Mutating a nanobody against a bacterial DUF433 protein

The surface this nanobody covers on its target, a bacterial protein containing a DUF433 domain, has two main parts. One is a short strand near the end of the target chain, with backbone groups free to pair with another strand. The other is a neighbouring, largely hydrophobic patch formed by helices and loops.

Target sequence: MNFVGRYIVTDPSICHGKPTFRGTRIFVKDVLEQVACGMAWESILEDWHGSITKEAITEAVQNHLRF

Starting nanobody: QVQLQESGGGSVQAGGSLTLSCAASGYPISRLDVGWFRQAPGKENEGVAAIDSDRGTTTYADSVKGRFTISRDNAKDTVYLRMNSLKPEDTAIYYCASISPLGDYSVLVQYWGQGTQVTVSS

Predicted structure:
């Protein structure tokens, strides 16, 4: 099944269906861990060489829920 | 594209019971990880219960453990939330959603249902 957000996809043919940022093989989980560790978002973008945007990180944070 | 539709909401007295249903169409429920979430007025969405597609492993929020039960009927393409011993603080709009587990009791929501209102009066 494919998740279709503006910036996030779940595609079985990409990384075994794990959530990734559209157009990349960057795992949403890895970026959310950087956010949880308190990294400045500018530093997160730099770590991924500009492959993701602040808007993409925002979509991940907004759809991230805990039990 | 998957579509999720909740039903079974309504009003009950404290201590009462309700069972919510989440019917899936466009994709088999047997292949979805499904969660129930709720939003009370003025509060953020919170996870209530989830069931995975692989082994049917269930997860519950501490606030509902022992009172709520999530289950799945693949033949009916439906996930259920049985809610017992309801309290006024359980009043919320309840949503089912397809989810992607991220580990450590966290998920990324993929598709939301429409929501069904549950009201528990004292």
């Amino acid at each position: 099944m494919n998740f279709v957000g503006r910036y996030i996809v779940t595609d079985p043919s990409i990384c075994h269906g794990k959530p990734t940022f559209r157009g990349t093989r960057i795992f949403v989980k890895d970026v959310l861990e950087q956010v949880a560790c308190g990294m400045a978002w500018e530093s997160i973008l730099e770590d991924w060489h500009g492959s993701i945007t602040k808007e993409a990180i925002t979509e991940a944070v907004q759809n991230h829920l805990r039990f | 594209q998957v579509q999720l539709q909740e039903s079974g909401g309504g009003s009950v007295q404290a201590g009462g019971s309700l069972t919510l249903s989440c019917a899936a169409s466009g994709y088999p429920i047997s292949r979805l990880d499904v969660g129930w979430f709720r939003q009370a007025p003025g509060k953020e969405n919170e996870g209530v219960a989830a069931i995975d597609s692989d082994r049917g492993t269930t997860t519950y929020a501490d606030s509902v453990k022992g009172r709520f039960t999530i289950s799945r009927d693949n033949a009916k393409d439906t996930v259920y939330l049985r809610m017992n011993s309801l309290k006024p603080e359980d009043t919320a709009i309840y949503y089912c959603a397809s989810i992607s587990p991220l580990g450590d009791y966290s998920v990324l929501v993929q598709y939301w249902g429409q929501g069904t209102q549950v009201t528990v009066s004292s």

Residues are numbered sequentially along each chain, not by an antibody convention. The structures and binding effects described here, however plausible, are computed predictions and not measurements.

At the start, the binder's third variable loop, CDR3, runs alongside the target strand. Binder Y105, V107 and V109 form backbone hydrogen bonds with target F67, L65 and N63, respectively, while binder L108 sits among target I8, P19, V28, A60, N63 and H64. The binder's framework residues F37, N45 and W112 cover target L65. Each step mutates the parent sequence, meaning the best design so far, and is compared with it.

Step 1 is P101W/Y105N, both in CDR3, and the variant is predicted to bind more strongly. The proline has no steady target contact, whereas the tryptophan lies against target F67, a natural partner for an aromatic ring. Asparagine at 105 keeps the backbone bond to F67, and binder Y27 loses its hydrogen bond to target M1. The new aromatic contact may explain the gain, but neither mutation is tested alone. Both enter the parent sequence.

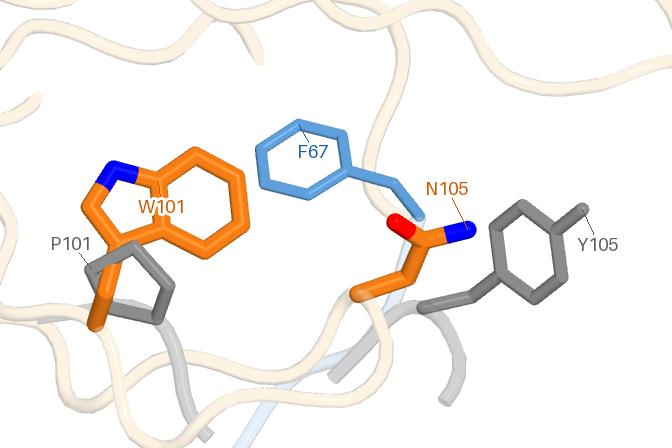
P101W/Y105N beside target F67, with old side chains in gray, new ones in orange and target residues in blue. In every panel, a dashed line is a polar contact in that particular model; the text goes by what most predictions agree on, which may be fewer bonds.

In step 2, with S100F/L102Q in CDR3, the modelled interaction suffers. Phenylalanine settles against target T10 and P19, which serine only grazes. Glutamine, however, trades leucine's contact with P19 for target K29 and H64, and binder L108 loses target A60 and H64. These losses may outweigh the added contact, and the pair is dropped.

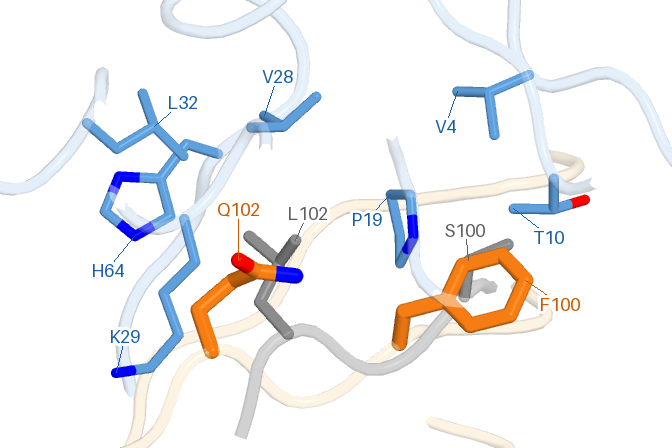
S100F/L102Q with target T10, P19, K29 and H64.

Step 3, S106V, seems from the prediction to hurt binding. Serine, in the paired stretch of CDR3, touches target H64 and R66, and valine keeps only R66. Binder L108 also loses target V28, A60 and H64, suggesting that a branched side chain here shifts the neighbouring part of the loop. Serine stays.

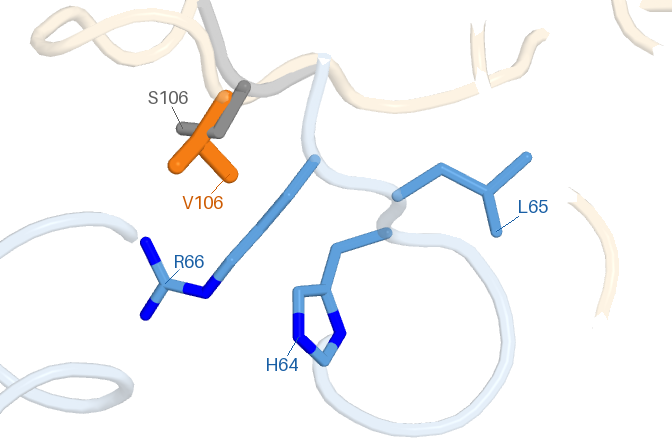
S106V beside target H64, L65 and R66.

After step 4, G35L/L102Q, predicted affinity is greatly reduced. In the parent sequence, G35 of CDR1 lies just within reach of target F67, and binder L102 rests on target P19. The variant cannot be placed reliably on the target, so its contacts are unknown. Crowding by leucine where glycine sat is one possible cause. Neither mutation is kept.

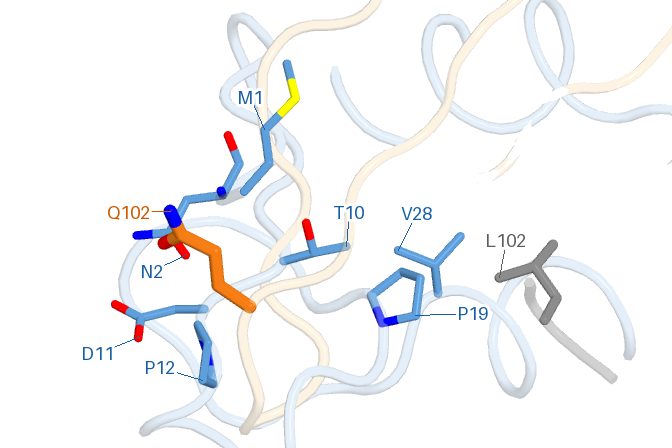
L102Q near target T10, P19 and V28, with the variant laid onto the parent's pose.

Step 5 makes D104T/S106I in CDR3, and computed affinity sinks far below that of the parent sequence, which is retained. Aspartate's faint contacts with the positively charged target K29 and R66 vanish with threonine. Isoleucine holds target H64 but not R66, binder G47 loses its backbone bond to R66, and binder L108 leaves target V28 and A60. The disturbance resembles step 3, although removing the charge may contribute.

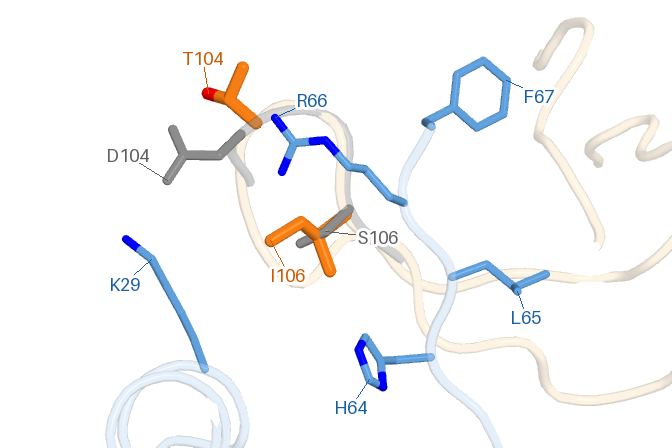
D104T/S106I with target K29, H64 and R66.

Introduce I99Y/N105T into CDR3 in step 6 and the result is a predicted decline in binding. Isoleucine brushes target F67, while tyrosine finds no steady partner. Threonine keeps the backbone bond to F67 and also leans on that residue, and binder W112 gains a hydrogen bond to target N63. Against this, binder S106 loses target H64 and R66, and binder L108 loses H64, which may cost more. The pair is discarded.

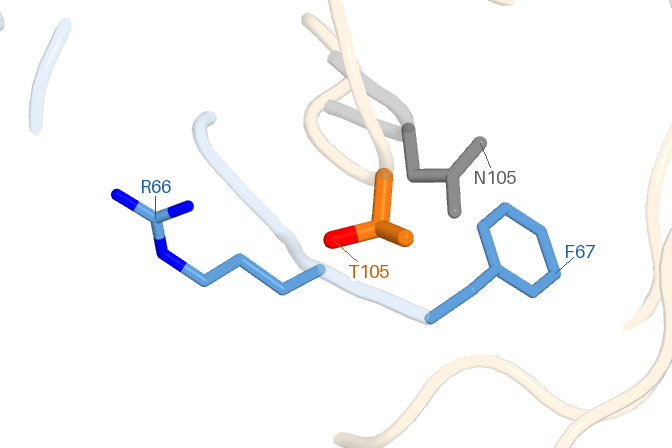
N105T beside target R66 and F67.

The N105S/S106V variant of step 7 is expected to bind much less strongly. Serine at 105 keeps the backbone bond to target F67 and adds a hydrogen bond to target R66, but valine at 106 retains only target H64. As in step 5, binder G47 loses its bond to R66 and binder L108 loses target V28 and A60. An extra hydrogen bond apparently cannot offset losses along the loop, and the parent sequence stands.

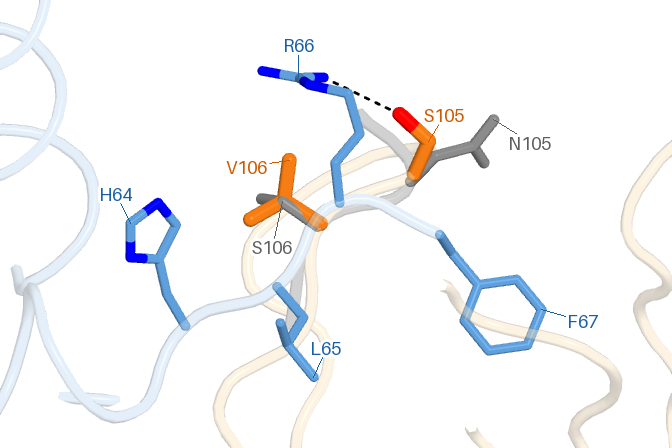
N105S/S106V along target H64, L65, R66 and F67.

With Y27F/L108K in step 8, the predicted interaction suffers badly, and no trustworthy bound arrangement emerges. Binder Y27, in CDR1, only skims target M1 in the parent sequence, whereas L108 fills the hollow around target I8, P19 and V28. Burying lysine's charge there is the likelier problem, though the pair does not isolate it. Both mutations are set aside.

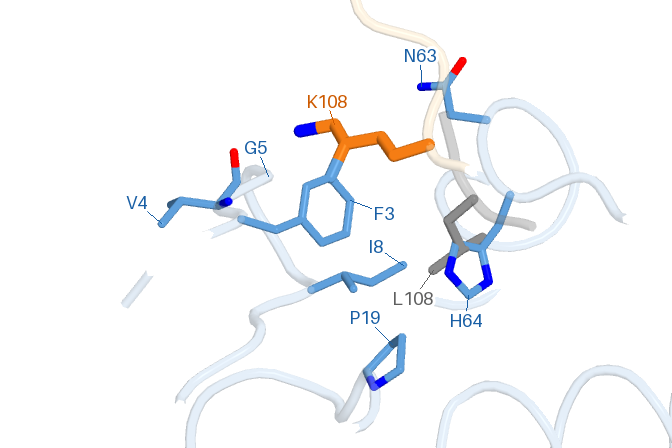
L108K among target I8, P19, N63 and H64.

Step 9, Q110N in CDR3, appears to hurt binding in the model. Glutamine lies against target F3, and asparagine, one methylene shorter, hardly reaches it. Since the amide group is the same, reach is the probable difference. The mutation is not carried forward.

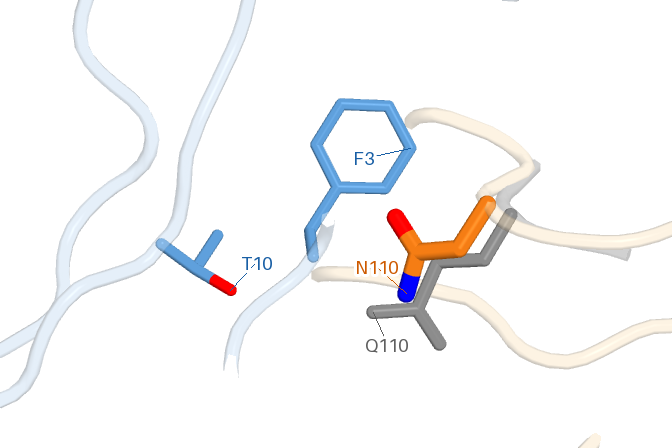
Q110N with target F3 and T10.

After G35D in step 10, computed affinity is sharply reduced. Glycine sits at the edge of target F67, and the aspartate variant has no dependable placement. This single mutation shows that position 35 is sensitive in its own right. Together with step 4, it suggests there is little room for a side chain, whether oily or charged. Glycine remains.

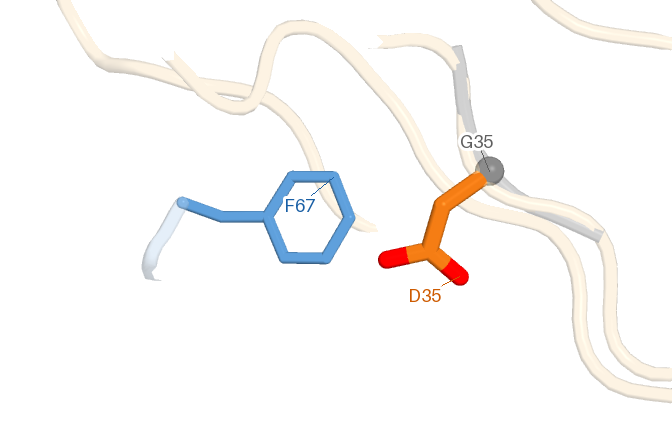
G35D near target F67, with the variant laid onto the parent's pose.

Step 11 makes S100I/Y111N in CDR3, and predicted affinity rises above that of the parent sequence. Isoleucine turns serine's glancing approach to target T10 and P19 into close contact. Asparagine gives up tyrosine's marginal touch on target M1, and binder L108 loses target A60. Hydrophobic filling at 100 is a plausible benefit, and the similar contact in step 2 may have been masked by L102Q, but neither step isolates it. Both mutations join the parent sequence.

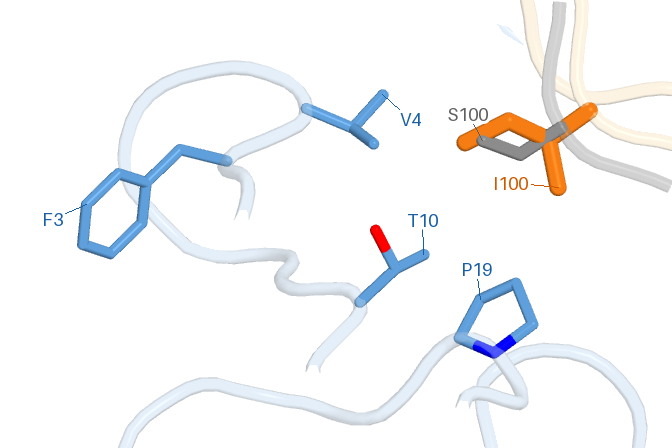
S100I with target F3, V4, T10 and P19.

Introduce S106K/L108M in step 12 and predicted binding declines steeply. In the parent sequence, serine meets target H64 and R66, and leucine meets target P19, V28, N63 and H64. The variant yields no reliable complex to inspect. Lysine might be repelled by R66, or methionine might fit the hollow poorly. Neither is kept.

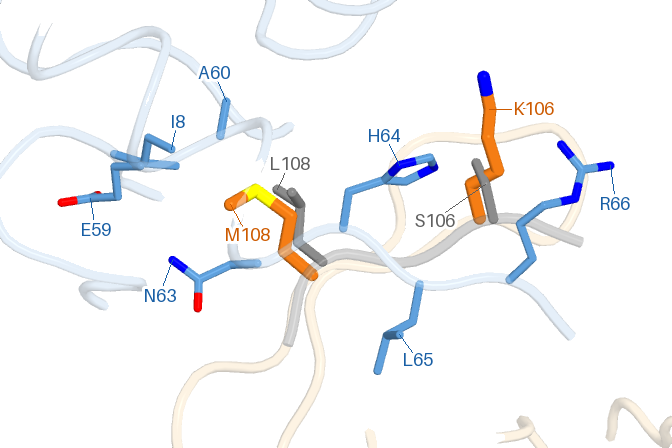
S106K/L108M with target I8, N63, H64 and R66.

The A50Y/L102P variant of step 13 is predicted to bind far less strongly, and its position on the target is uncertain. Before mutation, A50 in CDR2 touches target F67, while binder L102 contacts target P19 and hydrogen-bonds through its backbone to target K29. Tyrosine could crowd F67, and proline could bend CDR3 out of shape. The parent sequence is unchanged.

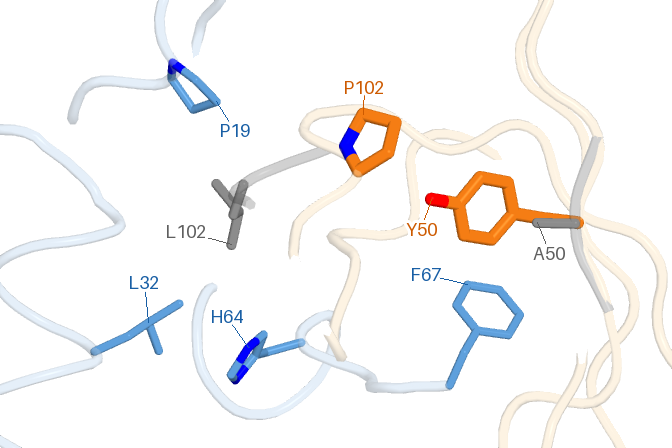
A50Y/L102P near target P19, L32, H64 and F67, with the variant laid onto the parent's pose.

With Q110Y in step 14, the modelled interaction benefits. Glutamine by now rests on target V4. Tyrosine instead lies against target F3, E59 and N63 and forms a hydrogen bond to E59, so a ring with a polar tip seems to suit this mixed surface. Binder L102, L108 and V109 gain contact with target V28, I8 and L65, respectively, although binder G47 loses its bond to target R66, and binder T59 and I99 leave target F67. Q110Y enters the parent sequence.

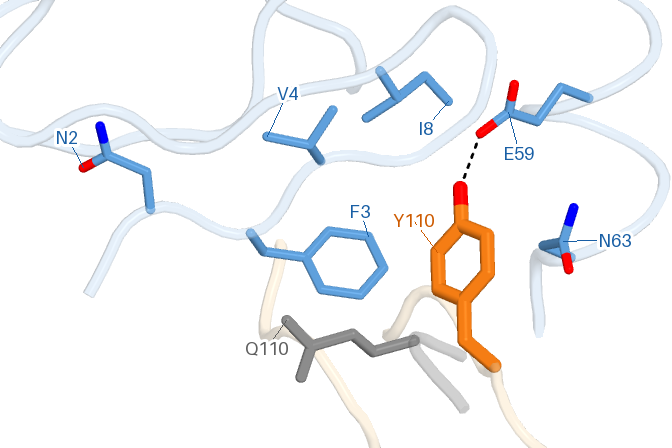
Q110Y among target F3, V4, E59 and N63.

Step 15, S106Y/V107P, seems by prediction to hurt binding severely, leaving no credible bound structure. In the parent sequence, S106 hydrogen-bonds to target H64 and R66, and binder V107 pairs with the backbone of target L65 while touching target L65 and F67. Proline lacks the backbone NH used in strand pairing, and tyrosine is far bulkier than serine, so either could be responsible. Both are dropped.

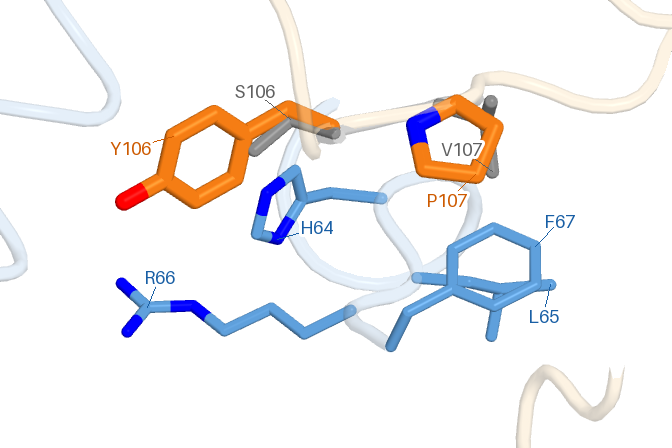
S106Y/V107P along target H64, L65, R66 and F67.

After step 16, L108V/Y110R, expected affinity is much reduced. The shorter valine only grazes target V28 and N63 in the hollow that leucine fills. Arginine loses tyrosine's hold on target E59 and N63 and lies loosely near target F3, forming no salt bridge with E59 despite their opposite charges. The contacts with target R66 and F67 lost in step 14 return, but apparently cannot compensate. The parent sequence stays.

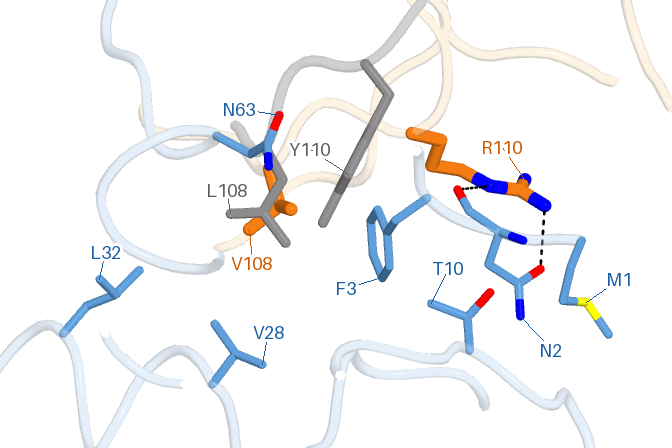
L108V/Y110R with target F3, T10, V28 and N63.

Step 17 makes N105S/S106T, and modelled affinity falls below that of the parent sequence. Serine at 105 preserves the backbone bond to target F67, and both it and binder T59 gain contact with that residue. Threonine touches target H64 but lacks the hydrogen bonds that S106 makes to target H64 and R66. Its extra methyl group may misdirect the hydroxyl, though the two mutations are not separated. Neither is retained.

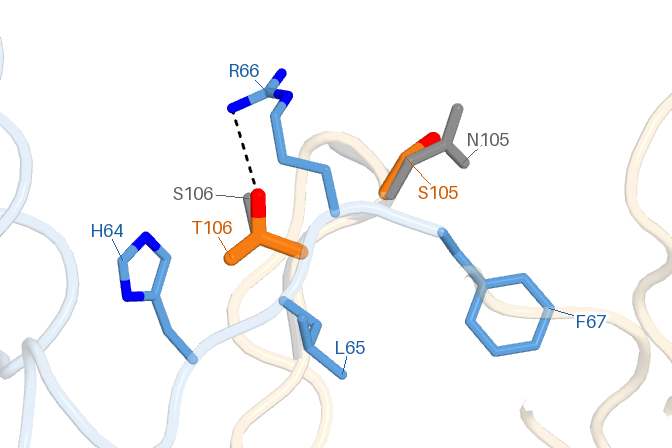
N105S/S106T beside target H64, L65, R66 and F67.

Introduce N105G/Y110N in step 18 and the prediction is a decline in binding. Glycine loses the backbone bond to target F67, perhaps through added flexibility. Asparagine at 110 still meets target F3 and bonds to the backbone of target V4, but gives up target E59 and N63. Binder L108 also loses target I8 and N63, and gains elsewhere, such as binder D104 against target K29, seem insufficient. The pair is not adopted.

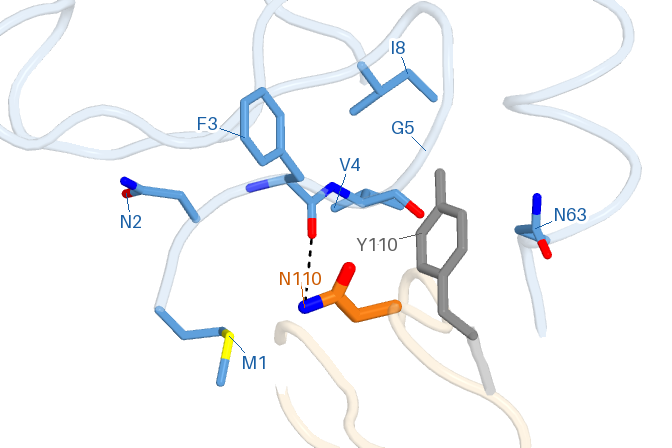
Y110N with target F3, V4, I8 and N63.

The best design overall comes from step 14. It carries S100I/P101W/Y105N/Q110Y/Y111N, has a confidently modelled interface, and is predicted to bind far better than the starting nanobody.

Final sequence: QVQLQESGGGSVQAGGSLTLSCAASGYPISRLDVGWFRQAPGKENEGVAAIDSDRGTTTYADSVKGRFTISRDNAKDTVYLRMNSLKPEDTAIYYCASIIWLGDNSVLVYNWGQGTQVTVSS

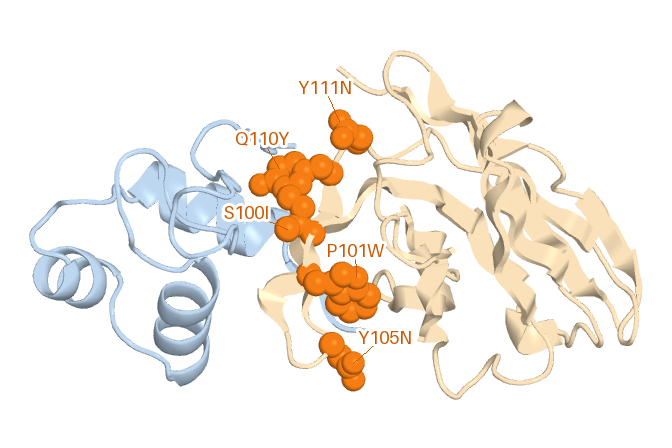
The whole final complex, with the target in pale blue, the binder in pale orange and the side chains that differ from the start as orange spheres.

The predictions favor a binder whose CDR3 pairs with the target strand, with the backbones of positions 105, 107 and 109 bonded to target F67, L65 and N63. Within that stretch they favor a small serine at 106, bonding to target H64 and R66, and leucine at 108, filling the hollow by target I8, V28 and A60. Tyrosine at 110, spanning target F3, E59 and N63, is the one gain traced to a single mutation. Isoleucine at 100 against target T10 and P19, and tryptophan at 101 against target F67, are supported as members of pairs. Binder L102 adds hydrophobic contact with target P19 and V28, binder D104 forms a salt bridge with target K29, and the framework covers target L65 and F67.

The predictions disfavor replacing glycine at binder position 35, enlarging serine at 106, or putting a short side chain at 110. On the weaker evidence of paired mutations, they also argue against a charged or shorter residue at 108, bulk at 50, glutamine or proline at 102, and proline or glycine in the paired stretch. New contacts tend to be favored when the strand pairing survives and L108 stays largely seated.